Mutating a nanobody against a hemerythrin domain-containing protein

The binder covers a mixed surface of helices and loops on a hemerythrin domain-containing protein from Gammaproteobacteria. Loops near the two ends of the target chain offer hydrophobic side chains and exposed backbone, and the neighboring helices add lysine and arginine.

Target sequence: MTMPPDALFPTPAPGFDDPLGLLRACHTKMLQHAALLQRLVGLDPNGRDFATLRERACRYFDHSAPLHHEDEERDLFPALLRRNASLATTVRRLQAQHPELERRWQAIRAALHALPPPQDLSARIEAFVRLLRDHLALEETDLLAPAETLLDAGDLERLGRAMAARRGVD

Starting nanobody: DVQLQASGGGSVQAGGSLRLSCVASQNIDEFPALGWYRQVPGSQRERVALIFKFGTKYAGSVEGRFTISRDNAKNSIYLQMNNLKPEDSAVYYCRAALFGDYWGQGTQVTVSS

Computed backbone of the complex, before any changes:
Amino acid sequence: MTMPPDALFPTPAPGFDDPLGLLRACHTKMLQHAALLQRLVGLDPNGRDFATLRERACRYFDHSAPLHHEDEERDLFPALLRRNASLATTVRRLQAQHPELERRWQAIRAALHALPPPQDLSARIEAFVRLLRDHLALEETDLLAPAETLLDAGDLERLGRAMAARRGVD
Amino acid sequence: DVQLQASGGGSVQAGGSLRLSCVASQNIDEFPALGWYRQVPGSQRERVALIFKFGTKYAGSVEGRFTISRDNAKNSIYLQMNNLKPEDSAVYYCRAALFGDYWGQGTQVTVSS
Repeated sequence: MTMPPDALFPTPAPGFDDPLGLLRACHTKMLQHAALLQRLVGLDPNGRDFATLRERACRYFDHSAPLHHEDEERDLFPALLRRNASLATTVRRLQAQHPELERRWQAIRAALHALPPPQDLSARIEAFVRLLRDHLALEETDLLAPAETLLDAGDLERLGRAMAARRGVD
Repeated sequence: DVQLQASGGGSVQAGGSLRLSCVASQNIDEFPALGWYRQVPGSQRERVALIFKFGTKYAGSVEGRFTISRDNAKNSIYLQMNNLKPEDSAVYYCRAALFGDYWGQGTQVTVSS
């Protein structure tokens, strides 16, 4: 088994008392798993390495990524809009991208389990990774950065509690 | 991928002690929440103890008797269980959460009267 070349150094995770830091860490993990998808293209679909990376990617995008989108849609975005209604256009754009990312993921997931994988697997993965990178960059620059000053301590406490409850660790 | 291996279960008389261990295949400080859960057949898993970067939480039924701890150098978390009661009998599972949701395979604890 080969470690991905883009794996990050081990870094202590933020606690739930730092929910914006947790959301940024989620973005880092999403990009790491997107890089795993890109590496699958070069592997033998019948090989052990392919199966291992497929399992890691599916586990993450099937289960963890949707929880991250819920953190944003159910808690972060409403909190930001209560503080600055002028963010509404950006929030709507990002919200619309979540179902598109899910649709593209489902098409990739299906392709990863086909024997042989379809000829357009690489194209599906590249289109997904491009949208994901652009999506996360917009969230980082236009929502998370302003959130550092817009959200007060109560907003942050509620967000962190919601994130913890959503995962059963409250 | 993160693999968790739980161990340390066994049989003990009421009032006794056991220490559970859970070894992770990678650095546990990458997870905002780690913990122990338990399950009696026919019931849902219940939270027993959680450990965060800055704190712990316990189920009311075990507070004062159980202690969760971590050793980042060994990629391990532990559950020290003192003054065990028959109602503590269960399969105990360790969990690493956020950025994935990973569970160990469980270790049986049986407390006899």

Nothing here is measured; structures and outcomes alike are computed predictions. Numbering is sequential along each chain and follows no antibody scheme.

At the start, binder P32 in CDR1 and L98 in CDR3 share target F16 and L22, while binder A33 and L50 rest against target V169. Binder E30 pairs with target K29, and binder R95 hydrogen-bonds to the backbone of target R167 and G168. Each variant is built on and compared with the incumbent, the best design so far.

D29N and Y102E come first. In CDR1, D29 touches target P12 and shares a backbone hydrogen bond with A13; in CDR3, Y102 lies against target R59. The variant is predicted to associate about as readily as the starting design, which remains the incumbent. N29 keeps the same contacts, as suits a bond made through the backbone. E102 forms a salt bridge with target R59 and binder L98 leaves target F16, with no evident net benefit.

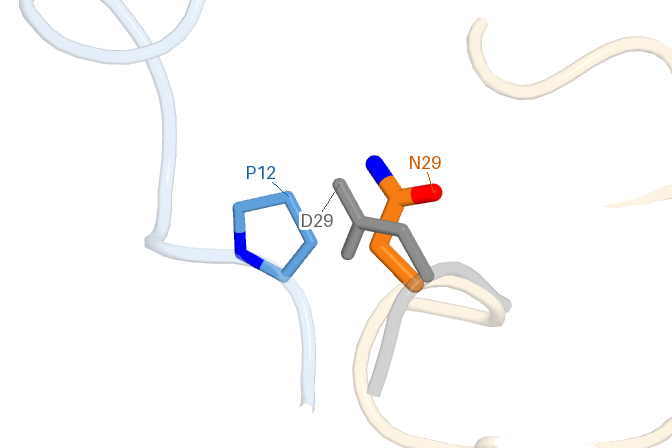
D29N beside target P12, with the old side chain gray, the new one orange and the target blue. In every panel, a dashed line is a polar contact in that particular model; the text goes by what most predictions agree on, which may be fewer bonds.

F54R changes a CDR2 residue that only grazes target D17. The mutation is predicted to be highly favorable for binding and is carried forward. R54 also just grazes D17, but its neighbors resettle: binder P32 and K53 gain target G15, while CDR1 gives up contacts with target P12 and A13. A positive charge probably suits the nearby aspartate better than a phenyl ring does, though the direct contact hardly explains so large a gain.

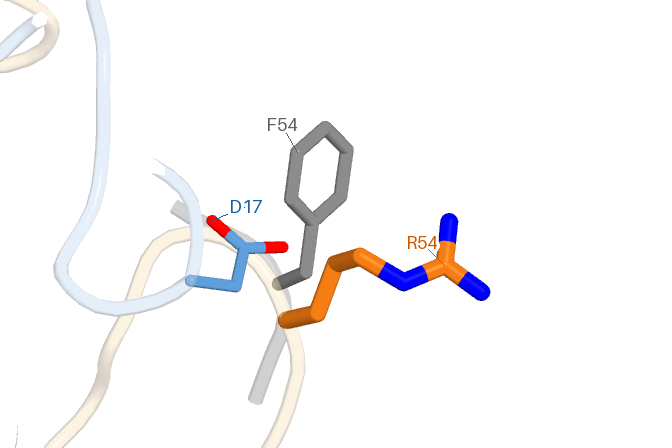
F54R beside target D17.

P32L and K53D alter CDR1 and CDR2. P32 nestles against target G15, F16 and L22, and K53 also meets G15. Once both are made, the binder is expected to grip far more loosely than the incumbent. No reliable bound arrangement emerges. Losing proline's rigidity or bringing an acid toward the loop bearing target D17 could each be responsible.

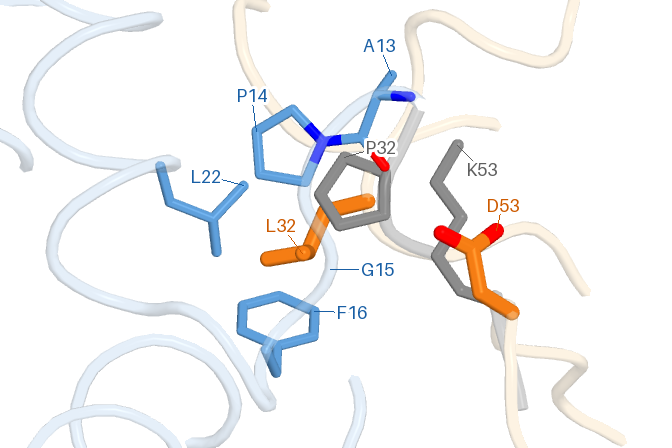
P32L and K53D laid onto the earlier design's pose, with target A13, P14, G15, F16 and L22.

L50P and F52I replace CDR2 residues that both lean on target V169. Carrying them, the binder is severely impaired in predicted binding relative to the incumbent. P50 scarcely reaches V169, I52 meets target F16 instead, and binder P32 leaves target G15. Hydrogen bonds regained elsewhere apparently cannot replace the hydrophobic cover, and proline may also distort the strand.

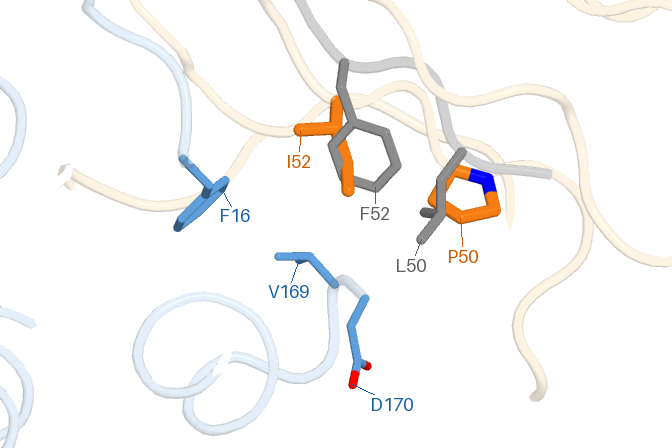
L50P and F52I with target F16, V169 and D170.

F52E changes just the ring that covers target V169. With it installed, the nanobody is modelled as an inferior binder to the incumbent. E52 merely brushes target F16, and CDR1 trades target G15 for its original contacts. A carboxylate is probably a poor substitute for an aromatic ring on this nonpolar patch.

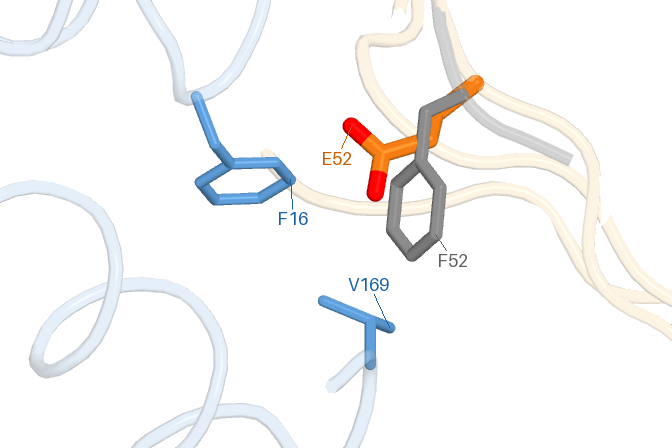
F52E with target F16 and V169.

K57H in CDR2 and G100V in CDR3 replace residues in marginal contact with target D170 and S64, respectively. Predicted binding goes down against the incumbent. H57 stays marginal, while V100 reaches target R59 and Y60. However, binder E30 loses its salt bridge to target K29, and binder P32 and K53 leave target G15. The valine may displace the binder, but the two mutations are not tested separately.

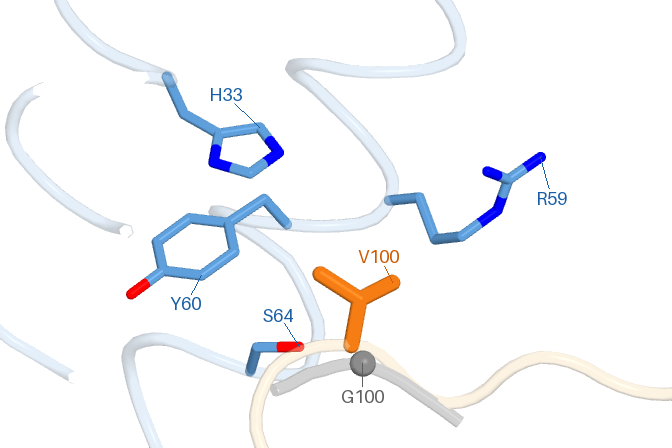
G100V with target H33, R59, Y60 and S64.

A33V enlarges a CDR1 residue seated on target V169. The variant is predicted to associate less readily than the incumbent. V33 keeps V169 and adds target F16, but adjacent binder P32 slips from target G15 to A13. The branched side chain seems to buy its extra contact by pushing the loop out of place.

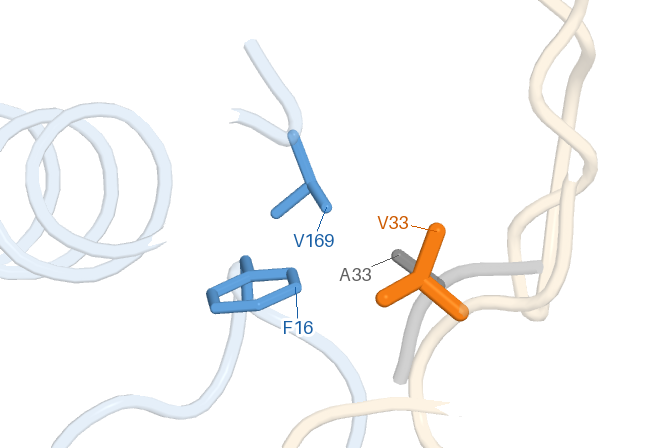
A33V with target F16 and V169.

L98G and F99Y rework CDR3, where L98 contacts target F16, L22 and R167, and F99 spans target L22, A25, C26 and K29. The pair is computed to be favorable for binding and joins F54R in the new incumbent. G98 makes a backbone hydrogen bond to target R167; Y99 retains K29 and makes a backbone hydrogen bond to target S64. Much hydrophobic packing disappears, as does the bond from binder Y37 to target G168. Glycine may let the loop settle where its backbone can bond, although neither mutation can be credited alone.

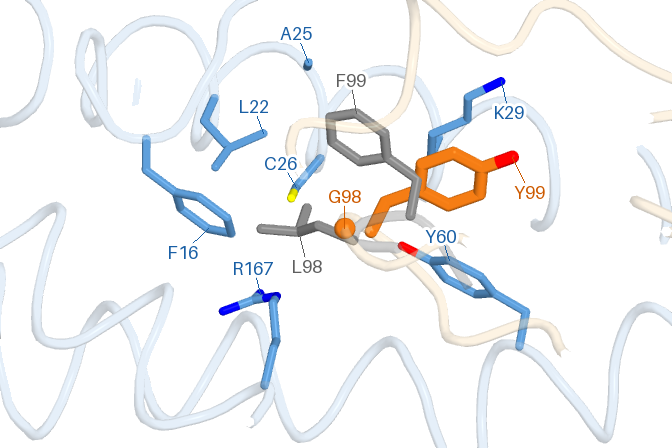
L98G and F99Y with target F16, L22, A25, C26, K29, Y60 and R167.

A33T and G100D enlarge two small residues: A33 in CDR1 sits on target V169, and G100 in CDR3 skims target S64. With both made, the modelled grip is far looser than the incumbent's. T33 keeps V169, and D100 meets target Y60 and hydrogen-bonds to S64, but binder F52 loses V169. As with the earlier valines at these positions, added bulk may disturb more than it contributes.

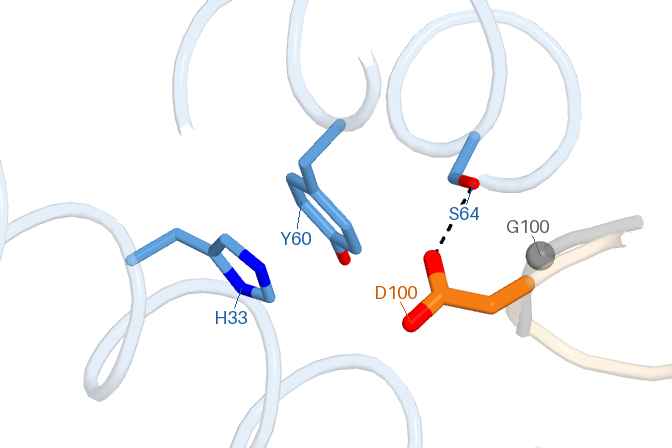
G100D with target H33, Y60 and S64.

F31T and A97Y change a CDR1 residue with no lasting target contact and a CDR3 residue at the edge of target V169, respectively. Carrying both, the binder is predicted to be greatly impaired relative to the incumbent. It cannot be placed on the target with confidence, so contacts offer no explanation.

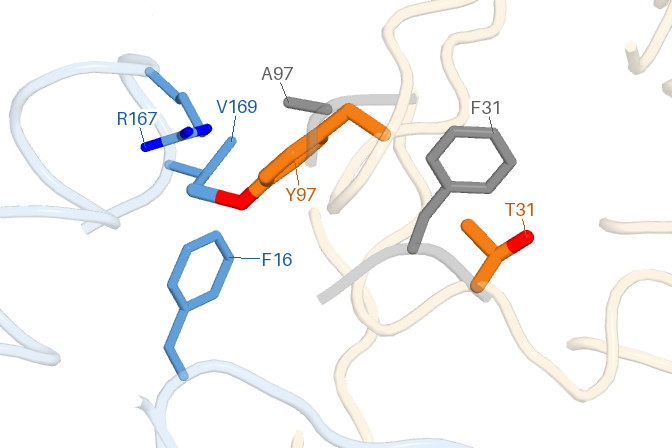
A97Y and F31T with target F16, R167 and V169.

A97Y alone replaces the alanine that skirts target V169. With it installed, the nanobody is expected to prove a far inferior binder to the incumbent. Its placement is again uncertain, so this mutation suffices for a large loss. There is probably no room for a tyrosine ring here.

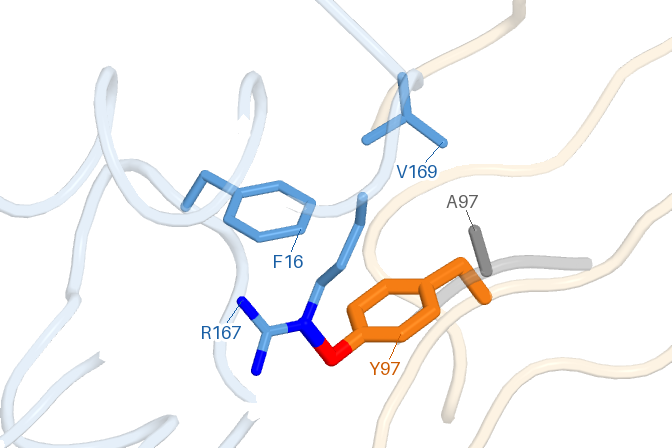
A97Y with target F16, R167 and V169.

F31T and P32F move the aromatic ring one step along CDR1. F31 has no stable target partner, whereas P32 fits against target G15, F16 and L22. Computed binding goes down sharply from the incumbent's. The binder shifts: T31 reaches target A13 and P14, F32 finds no steady contact, and the salt bridge to target K29 and hydrogen bond to target S64 vanish. Both variants lacking P32 fare badly, suggesting that its compact ring matters, though neither isolates it.

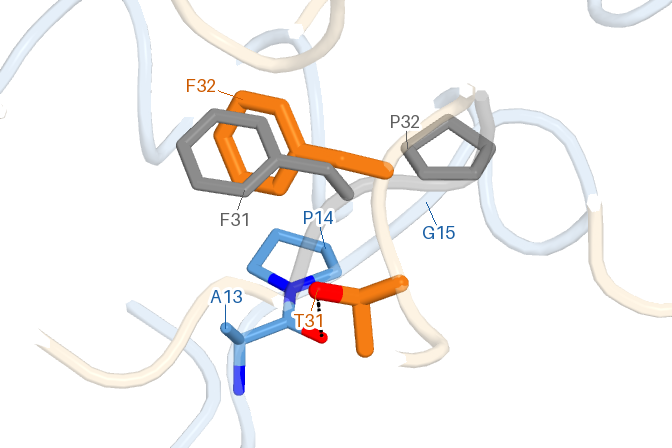
F31T and P32F with target A13, P14 and G15, the old binder laid onto the new pose.

F31T in CDR1 and G55F in CDR2 both replace residues without persistent target contacts. The variant is predicted to associate far less readily than the incumbent. No dependable complex emerges. The cause may lie within the nanobody, since glycine often permits turns that phenylalanine would strain.

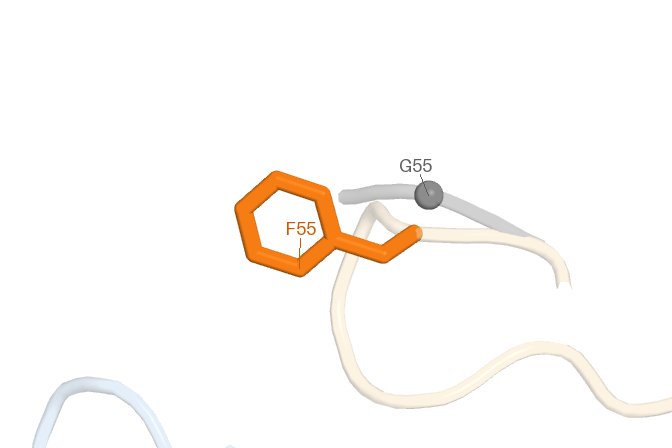
G55F laid onto the earlier design's pose, with no target residue close enough to draw.

E30P replaces the CDR1 glutamate that forms a salt bridge with target K29. Against the incumbent, it is modelled as highly unfavorable for binding. P30 only brushes target A13 and P14, and binder Y99 loses its bond to target S64. The missing charge pair is a likely cause, perhaps compounded by proline's restricted backbone.

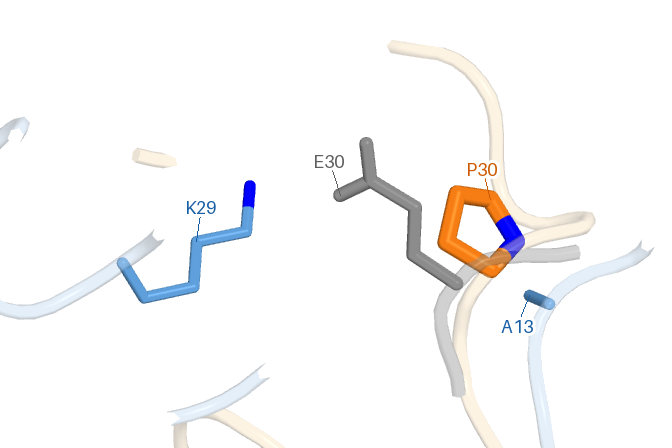
E30P with target A13 and K29.

F31T in CDR1 comes with D101E in CDR3; neither original residue steadily touches the target. Once they are made, the binder is expected to grip much more loosely than the incumbent. T31 remains unengaged, while E101 forms a salt bridge with target R167, touches L67 and makes a backbone hydrogen bond to S64. Meanwhile binder E30, K53 and Y99 lose target K29, G15 and S64, respectively, which may outweigh those additions.

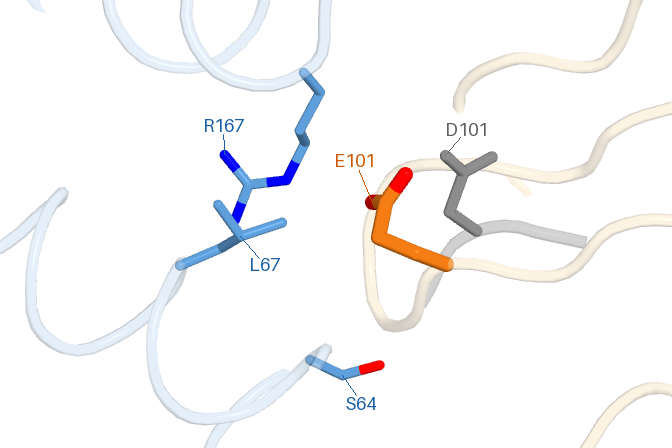
D101E with target S64, L67 and R167.

F31T alone removes the CDR1 ring that has no regular target partner. Carrying it, the binder is impaired in predicted binding relative to the incumbent, though less than with any of its pairings. T31 makes no steady contact either, yet binder P32 leaves target G15 and binder Y99 gains target L22, A25 and C26. F31 may support the shape of CDR1 from within.

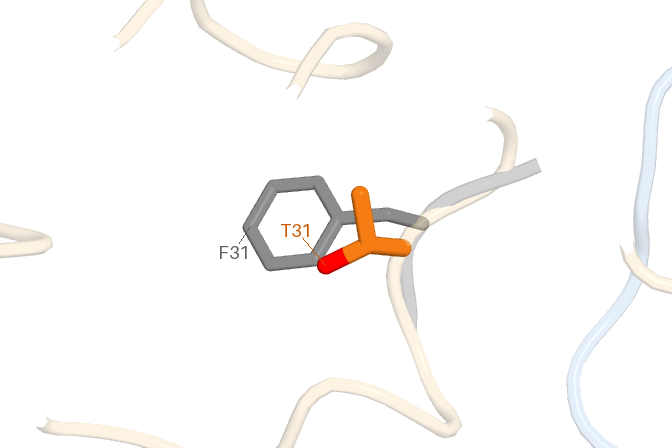
F31T, with no target residue close enough to draw.

D101E alone adds a methylene to the CDR3 aspartate, which has no stable target contact. With it installed, the nanobody is computed to be a far inferior binder to the incumbent. E101 again engages target S64, L67 and R167, while binder Y99 loses S64 and binder K53 loses target G15. The large loss therefore does not require F31T. The new salt bridge plausibly draws CDR3 out of a better arrangement.

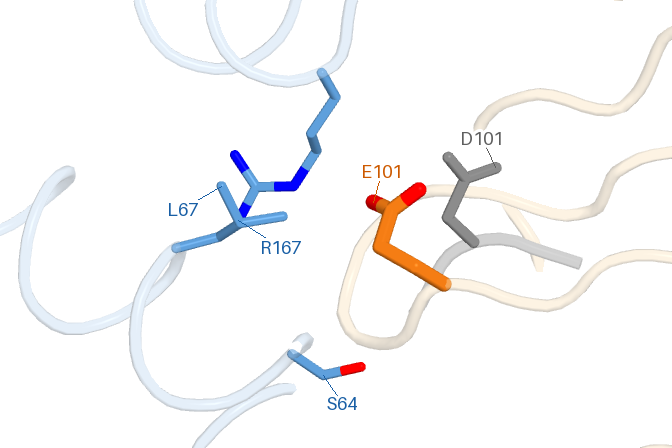
D101E with target S64, L67 and R167.

The best design overall carries F54R, L98G and F99Y. It is predicted to bind far better than the start, with a confidently modelled interface.

Final sequence: DVQLQASGGGSVQAGGSLRLSCVASQNIDEFPALGWYRQVPGSQRERVALIFKRGTKYAGSVEGRFTISRDNAKNSIYLQMNNLKPEDSAVYYCRAAGYGDYWGQGTQVTVSS

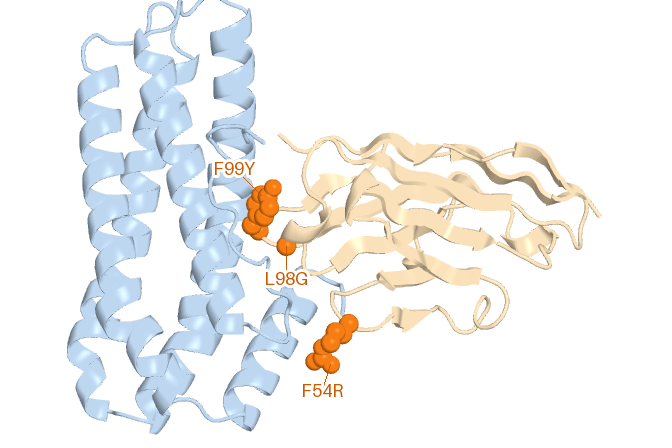
The whole final complex, target pale blue and binder pale orange, with the F54R, L98G and F99Y side chains as orange spheres.

The predictions favor a binder that covers this target's nonpolar patches closely: compact P32 against target G15, F16 and L22, and small A33 with hydrophobic L50 and F52 around target V169. Nearby they favor complementary charges, with an acid at binder position 30 for target K29 and arginine at 54, which forms a salt bridge with target D17 in the final model. Binder K53, K57 and R95 hydrogen-bond to the backbone of target A13, D170 and R167, respectively. In CDR3, glycine at 98 together with tyrosine at 99 is preferred, giving backbone hydrogen bonds to target R167 and S64.

The predictions disfavor extra bulk at binder positions 33 and 97, an acid at 52, proline at 30, threonine in place of F31 and a longer acid at 101. Paired mutations suggest, less directly, keeping P32, L50, K53, G55 and G100. On this surface, a new contact often accompanies weaker predicted binding when it costs the existing hold on target G15, K29, S64 or V169.